The target is bacterial Ala-tRNA(Pro) hydrolase.

Target sequence: MRGEAGLLADLDALAIPFAAHEHEAVFTVAESDAVNAAIPGAHTKNLFLKDSGGAFWLVTVPSEARVDLKALPAAIGSKRVSFGKADAMEQLLGIAPGSVTPLAAINAAPGSITVVIDARLAAAPIVNVHPLRNTGTLGLSGGSILDLLRHWGHDPVIAPIPVQESA

Starting antibody Fv, numbered sequentially along each chain: VH: EVQLVESGGGLVQPKGSLKLSCAASGFTFSDHTMNWVRQAPGKGLEWVARIQIEYLNYVTYYADSVKDRFTISRDDSQSMLYLQMNNLKTEDTAMYYCVRNNGAYWGQGTSVTVSS VL: DIQMTQSPASLSASVGETVTITCRASGNIYNRLAWFQQKQGKSPQLLVYNAVILEDGVPSRFSGSGSGTQYSLKINSLQPEDFGSYYCQHASISSLTFGGGTKLEIK

Computed backbone of the complex, before any changes:
């Protein structure tokens, strides 16, 4: 399992520019709001999912999105999804809950998980993601996140992620 | 203080050869992708070649205009970047810059003139 | 291969004016775009990376914008030291591609 130092080495080796931010651990909405207010760019959250065929998915969306889980399979090409369990997350990605990030794919074998990046994030100049710990945030372009994922052998899906409609 | 110092430029005849050098200091040279970028007199910037680090197996890339004539190489133990230029053409006349990664740092350049 | 088309090729302006330089990519480059300034007789210097992020030490009168295939550099309230040439650049893992450049001259 590679940590933040290995991630930063890959960023440097690929000549990928990034911004790094240090902050307190984020566990609550109030803590997240304070960190997000201080850091420019699009903020993210991650859904670790398992589909009914046994495939795993890591879906990164804007933090404010209320994902429509019923519409999600059609949008990403999965079977019916439910949340993946913490032991599978730790085994596949090497991270604990609270530190989930698309950059955890550095530790996932190609084909063991499908990474999905919301189309709005892929198009964003600054996407804020955790560097394998919840006390830091890296700002990368959406294109740079795709480059890293492909460098690690993944074939990320770019899709507009469906959101819940108001009542 | 990051420094990139190019050398080895000069006057050379068409079909001749020349080897450029870039001495790097003030940073860990072996951690960074390196490039050559050139600029013909009165013209814009043109990327020439890139070499990745040992971790990425020193993979090299070239612009089509120089492919099979130029060879980029590096010596990490001496913090040196090189460009071997063979079968030179008048259109290779330019200022040649050593560039770290995507251009946060540039050398001052070394001038190459290809003329009969 | 991605091609970068930069416009205008030259531009005359007075100190205090605001100018905009544009760059068009032949395909979606996902904000892998930088802007460089080159003063006469000097090496290029990085101004903006990831389309919108200012390099440390660059004055806030510079700003980058855009997405997809279309990007812009805006210089508010031009200063005497801002005259020179400007280049956009797309950076991939394998290569760098520069726009044709814009020469910004004193009117």
């Amino acid at each position: 399992m590679r940590g933040e130092a290995g991630l930063l080495a890959d960023l440097d080796a690929l000549a990928i520019p990034f911004a790094a931010h240090e902050h307190e651990a984020v566990f609550t909405v109030a803590e997240s709001d304070a960190v997000n207010a201080a850091i420019p760019g699009a903020h993210t959250k991650n859904l670790f999912l398992k589909d009914s065929g046994g495939a795993f998915w890591l879906v990164t969306v804007p933090s404010e999105a209320r994902v429509d889980l019923k519409a999600l399979p059609a949008a990403i090409g999965s079977k019916r999804v439910s949340f993946g369990k913490a032991d599978a997350m730790e085994q596949l990605l090497g991270i604990a809950p609270g530190s989930v990030t698309p950059l955890a794919a550095i530790n996932a074998a190609p084909g063991s998980i499908t990474v999905v990046i919301d189309a709005r994030l892929a198009a964003a100049p600054i996407v804020n993601v955790h560097p394998l710990r919840n006390t830091g945030t890296l700002g990368l372009s959406g294109g740079s996140i795709l480059d890293l994922l492909r460098h690690w052998g993944h074939d990320p899906v770019i899709a507009p992620i469906p959101v819940q409609e108001s009542a | 203080e990051v420094q990139l110092v190019e050398s080895g430029g000069g006057l050379v005849q068409p079909k001749g050869s020349l080897k450029l050098s870039c001495a790097a200091s003030g940073f860990t040279f072996s951690d960074h992708t390196m490039n050559w970028v050139r600029q013909a007199p009165g013209k814009g910037l043109e990327w020439v070649a890139r070499i990745q680090i040992e971790y990425l197996n020193y993979v090299t890339y070239y612009a089509d205009s120089v492919k099979d004539r130029f060879t980029i190489s590096r010596d990490d133990s001496q913090s040196m970047l090189y460009l071997q230029m063979n079968n030179l053409k008048t259109e290779d006349t330019a200022m040649y810059y050593c560039v770290r990664n995507n251009g946060a740092y540039w050398g001052q350049g070394t001038s190459v003139t290809v003329s009969s | 291969d991605i091609q970068m088309t930069q416009s205008p090729a030259s531009l005359s302006a007075s100190v205090g004016e605001t100018v905009t330089i544009t760059c068009r990519a032949s395909g979606n480059i996902y904000n892998r775009l930088a802007w460089f300034q080159q003063k006469q007789g000097k090496s290029p210097q990085l101004l903006v990376y990831n389309a919108v992020i200012l390099e440390d030490g660059v004055p806030s009168r510079f700003s980058g914008s855009g997405s997809g295939t279309q990007y812009s550099l805006k210089i508010n309230s031009l200063q005497p030291e801002d005259f020179g040439s400007y280049y956009c650049q797309h950076a991939s893992i394998s290569s760098l591609t520069f726009g044709g450049g814009t020469k910004l001259e004193i009117k």

Nothing here has been tested in the lab: all structures and effects on binding are a model's predictions.

The first mutant, heavy-chain L56K in CDR-H2, is predicted to diminish binding sharply relative to the starting design, which serves as the reference until a mutant improves on it. Leu56 rests against target Ala13, on a helix, and with lysine there the model cannot place the antibody reliably. A charged side chain is probably a poor partner for this small nonpolar surface.

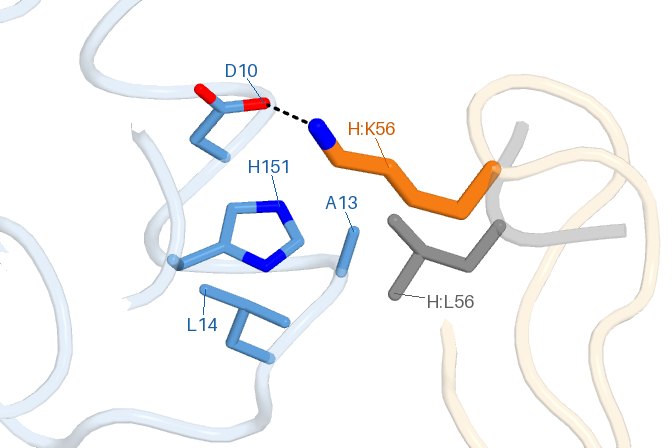
Heavy-chain L56K, with the old side chain in gray, the new one in orange, and target Asp10, Ala13, Leu14 and His151 in blue. Here and below, any dashes link polar atoms that lie close in one sampled model; some don't hold up in repeat predictions, and the text doesn't count them.

For heavy-chain I53L + light-chain R32L, predicted affinity is far lower. In the reference, heavy-chain Ile53 touches target Ala13, while light-chain Arg32 in CDR-L1 lies against target Gly143 and forms a salt bridge with target Asp147. The mutant yields no dependable complex. Leucine cannot make the salt bridge and branches differently from isoleucine, but the two effects cannot be separated here.

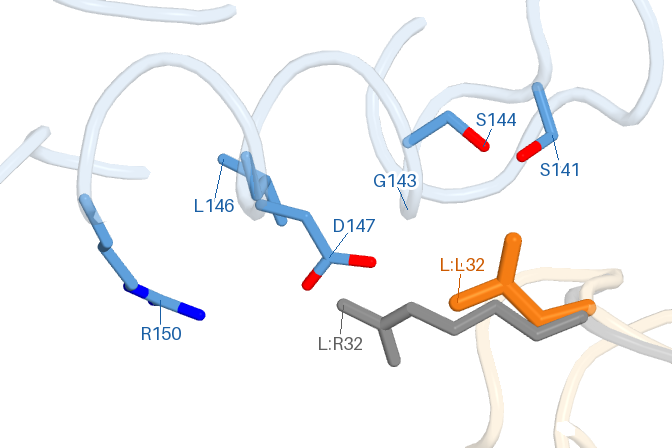
Light-chain R32L, overlaid on the reference pose, near target Ser141, Gly143, Asp147 and Arg150.

Light-chain R32S on its own is predicted to boost binding, and this mutant becomes the reference. Serine gives up the salt bridge to target Asp147 and only grazes target Ser141 and Gly143, while heavy-chain Tyr55 gains a contact with target Ala9. The local contacts alone do not explain the gain. Possibly, fitting a long, charged arginine here costs more than its salt bridge returns.

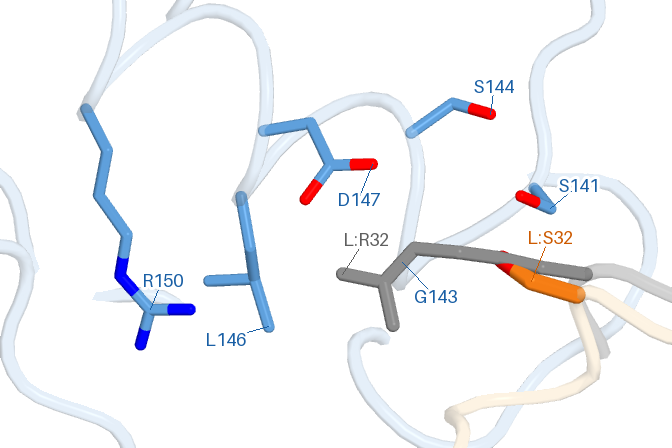
Light-chain R32S beside target Ser141, Gly143, Asp147 and Arg150.

Light-chain Y49W + V52L has much lower predicted affinity than the reference. At framework position 49, tryptophan keeps the tyrosine's contact with target Pro17 and also reaches target Phe18. In CDR-L2, leucine meets target Pro125 as valine does. No contact is lost, so the cause is unclear, though one or both larger side chains may fit awkwardly against the rigid prolines.

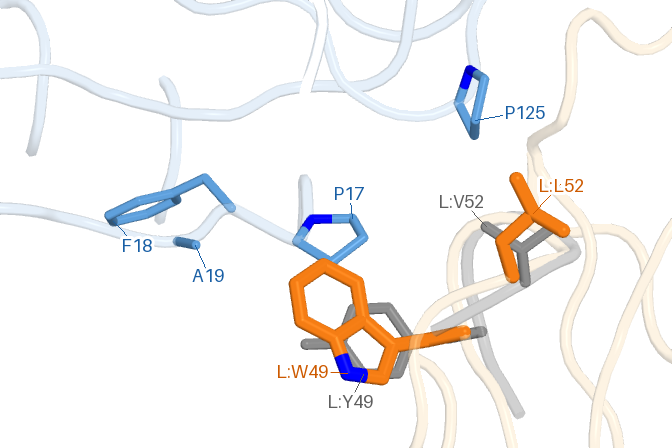
Light-chain Y49W + V52L with target Pro17, Phe18, Ala19 and Pro125.

Heavy-chain Q52L + Y55P is predicted to diminish binding greatly. Gln52 only brushes target Leu14, but Tyr55 hydrogen-bonds to target Arg2 and Asp10 and lies across target Ala9, Asp10 and Ala13. The model finds no convincing arrangement for the mutant. Proline cannot replace those interactions and may bend CDR-H2, which makes it the likelier cause, although Q52L could contribute.

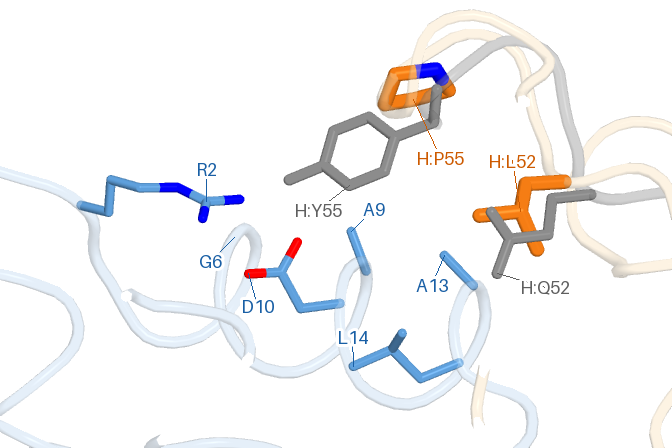
Heavy-chain Q52L + Y55P with target Arg2, Ala9, Asp10, Ala13 and Leu14.

Heavy-chain L56K, now made on the reference carrying light-chain Ser32, again gives far lower predicted affinity. Here Leu56 touches both Ala13 and Leu14 of the target, and the lysine mutant once more lacks a reliable binding mode. The same result on two backgrounds supports the idea that this patch favors a nonpolar partner.

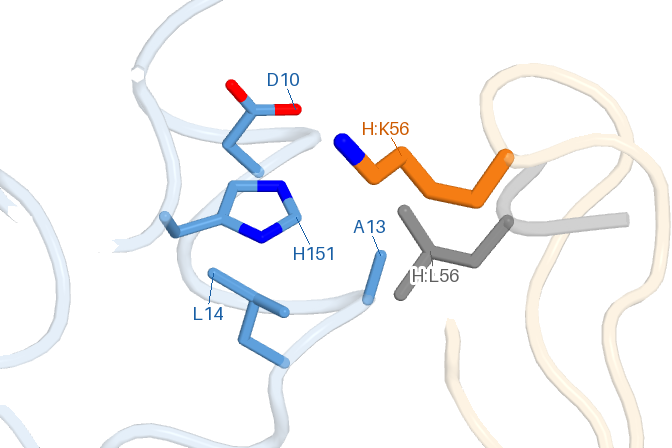
Heavy-chain L56K facing target Asp10, Ala13, Leu14 and His151.

With heavy-chain I53V, predicted affinity is essentially unchanged, and the mutation is not kept. Valine is one carbon smaller than isoleucine but shares its beta branching and still meets target Ala13, suggesting that the extra carbon adds little. Nearby, heavy-chain Tyr55 loses its hydrogen bond to target Arg2 and its packing on target Asp10, but gains hydrogen bonds to the backbone of target Ala9 and Asp10.

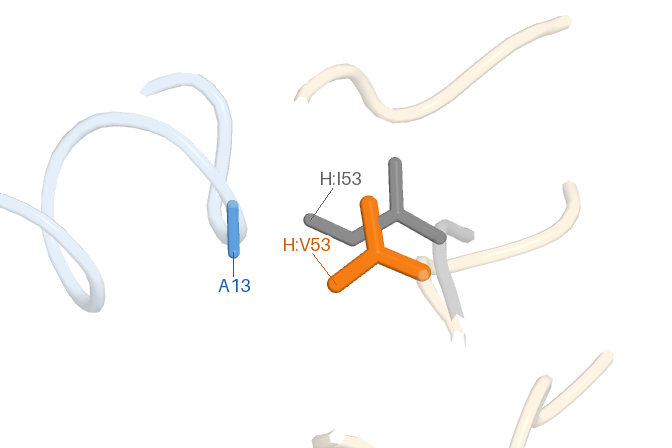
Heavy-chain I53V next to target Ala13.

A large drop in predicted affinity follows light-chain V52G. Valine sits against the ring of target Pro125, whereas glycine has no side chain to offer, and the mutant's position on the target is uncertain. Both the missing nonpolar contact and a more flexible CDR-L2 are plausible causes.

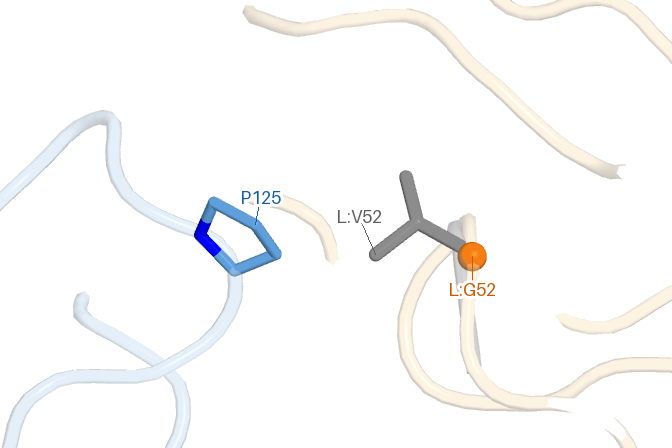
Light-chain V52G, overlaid on the reference pose, beside target Pro125.

Heavy-chain Y55F is predicted to diminish binding severely. Phenylalanine retains the ring that lies over target Ala9, Asp10 and Ala13 in the reference, but lacks the hydroxyl available for hydrogen bonds to target Arg2 and Asp10. No trustworthy complex emerges. Since only the hydroxyl differs, its polar interactions appear to be an important part of what tyrosine contributes.

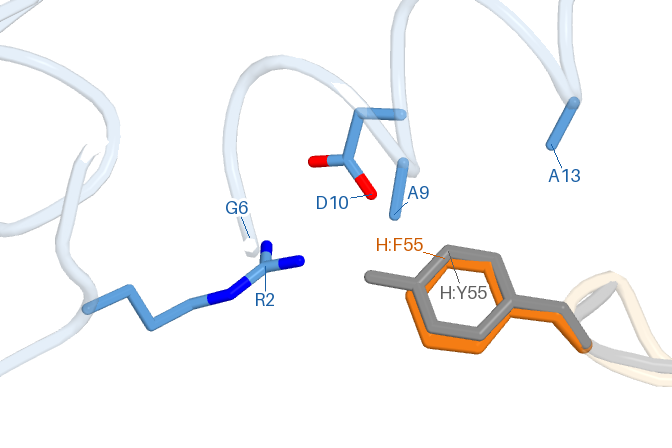
Heavy-chain Y55F, overlaid on the reference pose, with target Arg2, Ala9, Asp10 and Ala13.

Predicted affinity is lower for heavy-chain T33V + Y55L. Thr33 in CDR-H1 hydrogen-bonds to the backbone of target Ala13, while valine, similar in shape but without a hydroxyl, touches target Ala15 instead. Leu55 keeps only the tyrosine's contact with target Ala9, and heavy-chain Leu56 trades target Leu14 for target His151. Losing hydrogen bonds at both mutated sites may explain the decline, but each one's share is unknown.

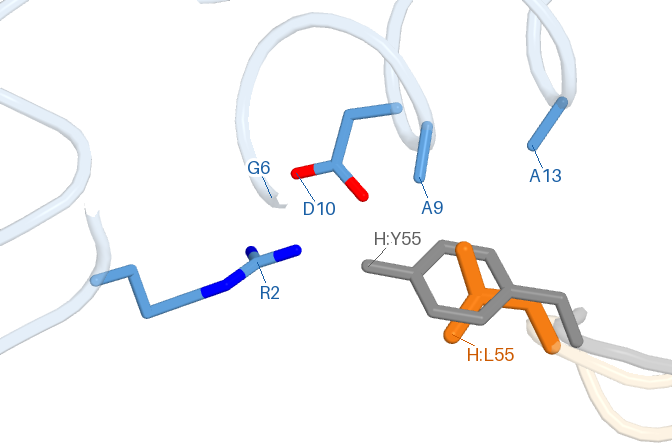
Heavy-chain Y55L with target Arg2, Ala9, Asp10 and Ala13.

Light-chain Y30I leaves predicted affinity far below that of the reference. Tyr30 in CDR-L1 nestles among target Ala122, Gly143, Leu146 and Ile158, and with isoleucine the model cannot settle on a complex. This largely nonpolar patch seems to need more than hydrophobicity, perhaps the reach and flat face of an aromatic ring.

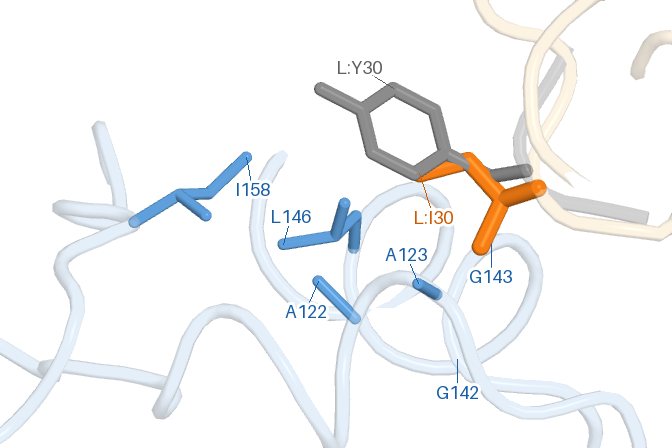
Light-chain Y30I, overlaid on the reference pose, among target Ala122, Gly143, Leu146 and Ile158.

At the neighboring position, light-chain N31L is predicted to diminish binding strongly. Asn31 lies against target Pro125, and the leucine mutant cannot be placed with confidence. Leucine might seem a natural partner for proline, so that contact does not explain the result. Asparagine's compact polar side chain or its backbone preferences may help shape CDR-L1.

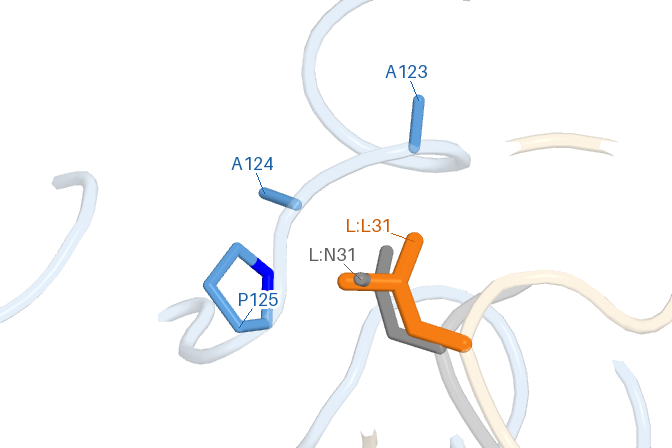
Light-chain N31L beside target Ala123, Ala124 and Pro125.

Heavy-chain I53V + light-chain I93L has higher predicted affinity, and both mutations pass into the new reference. Heavy-chain Val53 still touches target Ala13, with the same rearrangement of heavy-chain Tyr55 as before. In CDR-L3, Leu93 keeps the isoleucine's contacts with target Leu14 and Asp147 and adds target Ile16. Because I53V alone is neutral, the gain probably comes from I93L, whose different branching appears to reach more of this nonpolar surface.

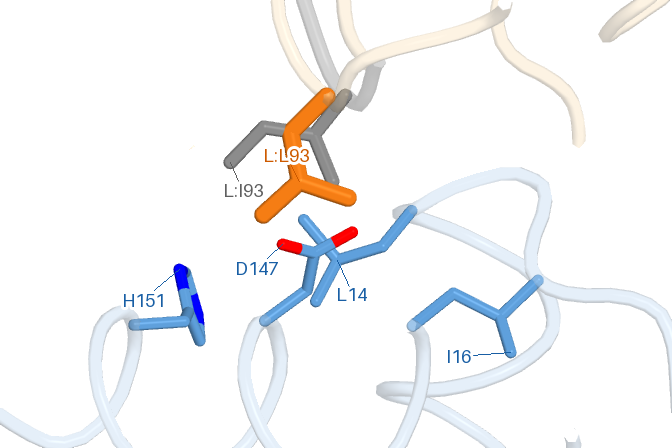
Light-chain I93L with target Leu14, Ile16, Asp147 and His151.

Combining heavy-chain N102S + light-chain N31G is predicted to diminish binding. In CDR-H3, Ser102 preserves the asparagine's hydrogen bond to the backbone of target Ala15, but light-chain Gly31 only skims target Pro125 and Ser141. New contacts with the target appear elsewhere: heavy-chain His32 with Asp12, heavy-chain Thr33 with Ala15, and a hydrogen bond from light-chain Ser32 to Ser141. Weaker packing on target Pro125 may outweigh these, although neither mutation is tested alone.

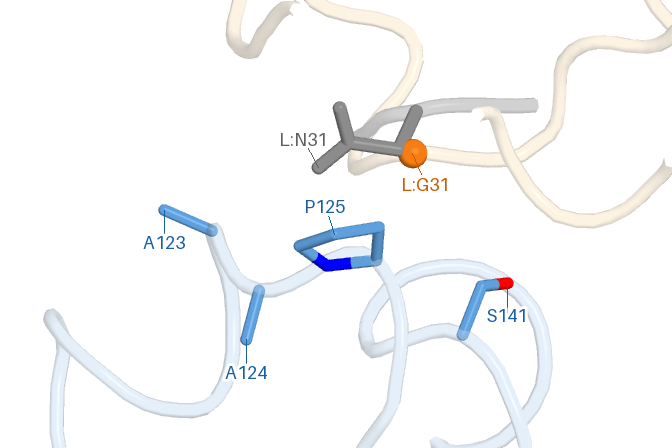
Light-chain N31G near target Ala123, Ala124, Pro125 and Ser141.

Light-chain S32R, which restores the starting residue, lowers predicted affinity. Ser32 makes no steady contact in the reference. Arginine packs against target Gly143 and Asp147, hydrogen-bonds to the backbone of the former and forms a salt bridge with the latter, but also brings its positive charge close to target Arg150. That repulsion, along with the cost of shedding water, may exceed the value of the added contacts, consistent with the R32S result.

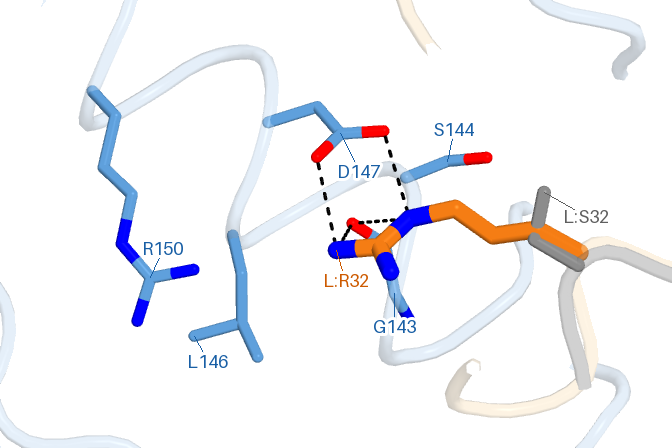
Light-chain S32R with target Gly143, Asp147 and Arg150.

For light-chain Y49N + I53L, predicted affinity is much lower. Tyr49 lies against target Pro17, which the shorter asparagine hardly reaches. Light-chain Leu53 maintains the isoleucine's contact with target Ile126, and heavy-chain Tyr55 regains packing on target Asp10. Loss of the aromatic ring against proline is the most visible explanation, but an effect of I53L cannot be excluded.

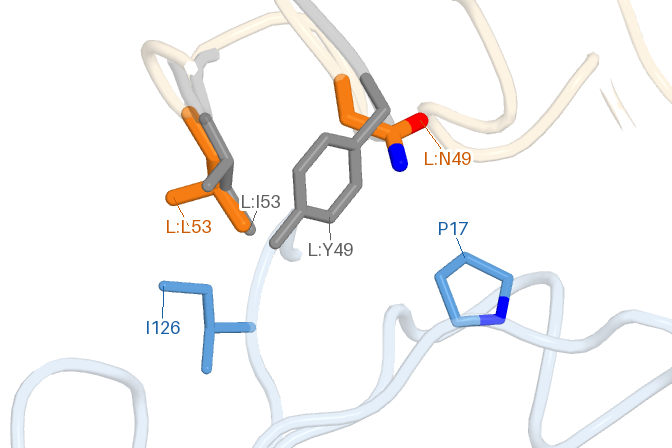
Light-chain Y49N + I53L with target Pro17 and Ile126.

The best design overall is heavy-chain I53V + light-chain R32S + light-chain I93L. Its predicted affinity is higher than that of the starting design, and its interface is modelled with confidence.

Final sequence: VH: EVQLVESGGGLVQPKGSLKLSCAASGFTFSDHTMNWVRQAPGKGLEWVARIQVEYLNYVTYYADSVKDRFTISRDDSQSMLYLQMNNLKTEDTAMYYCVRNNGAYWGQGTSVTVSS VL: DIQMTQSPASLSASVGETVTITCRASGNIYNSLAWFQQKQGKSPQLLVYNAVILEDGVPSRFSGSGSGTQYSLKINSLQPEDFGSYYCQHASLSSLTFGGGTKLEIK

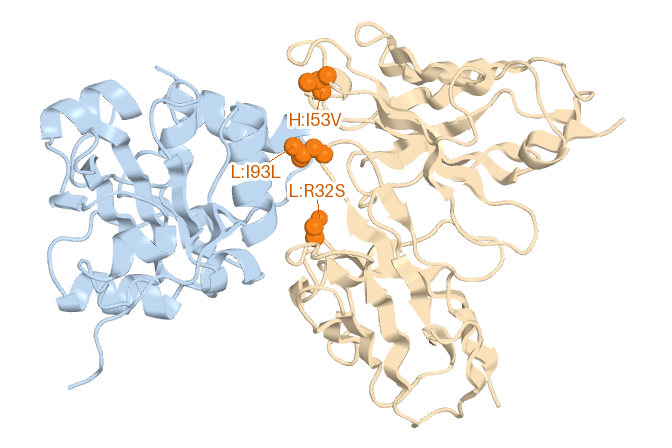
The whole final complex, with the target in pale blue, the antibody in pale orange, and side chains that differ from the start as orange spheres.

The predictions favor a binder whose heavy chain covers the target from Ala9 to Ala15 with a mix of nonpolar packing and hydrogen bonds. Heavy-chain position 55 does best as tyrosine, hydroxyl included, position 56 as nonpolar leucine, and position 53 as either valine or isoleucine. Heavy-chain Thr33 and Asn102 supply hydrogen bonds to the target backbone, and heavy-chain Asn101 rests on target Ala15, though their individual importance is untested.

On the light chain, the predictions favor aromatic Tyr30 in the patch around target Leu146 and Ile158, compact Asn31 and Val52 against target Pro125, and Leu93 against target Leu14 and Ile16. Light-chain Tyr49 on target Pro17 and light-chain Ile53 on target Ile126 also look worth keeping, although the evidence comes only from double mutants. Light-chain position 32 does best as a small, neutral serine.

The changes to avoid are a positive charge at heavy-chain 56 or light-chain 32, removal of the heavy-chain Tyr55 hydroxyl or the light-chain Tyr30 ring, and trimming or enlarging the side chains that meet the target's prolines. On this target, extra contacts, even a salt bridge, do not by themselves mean higher predicted affinity.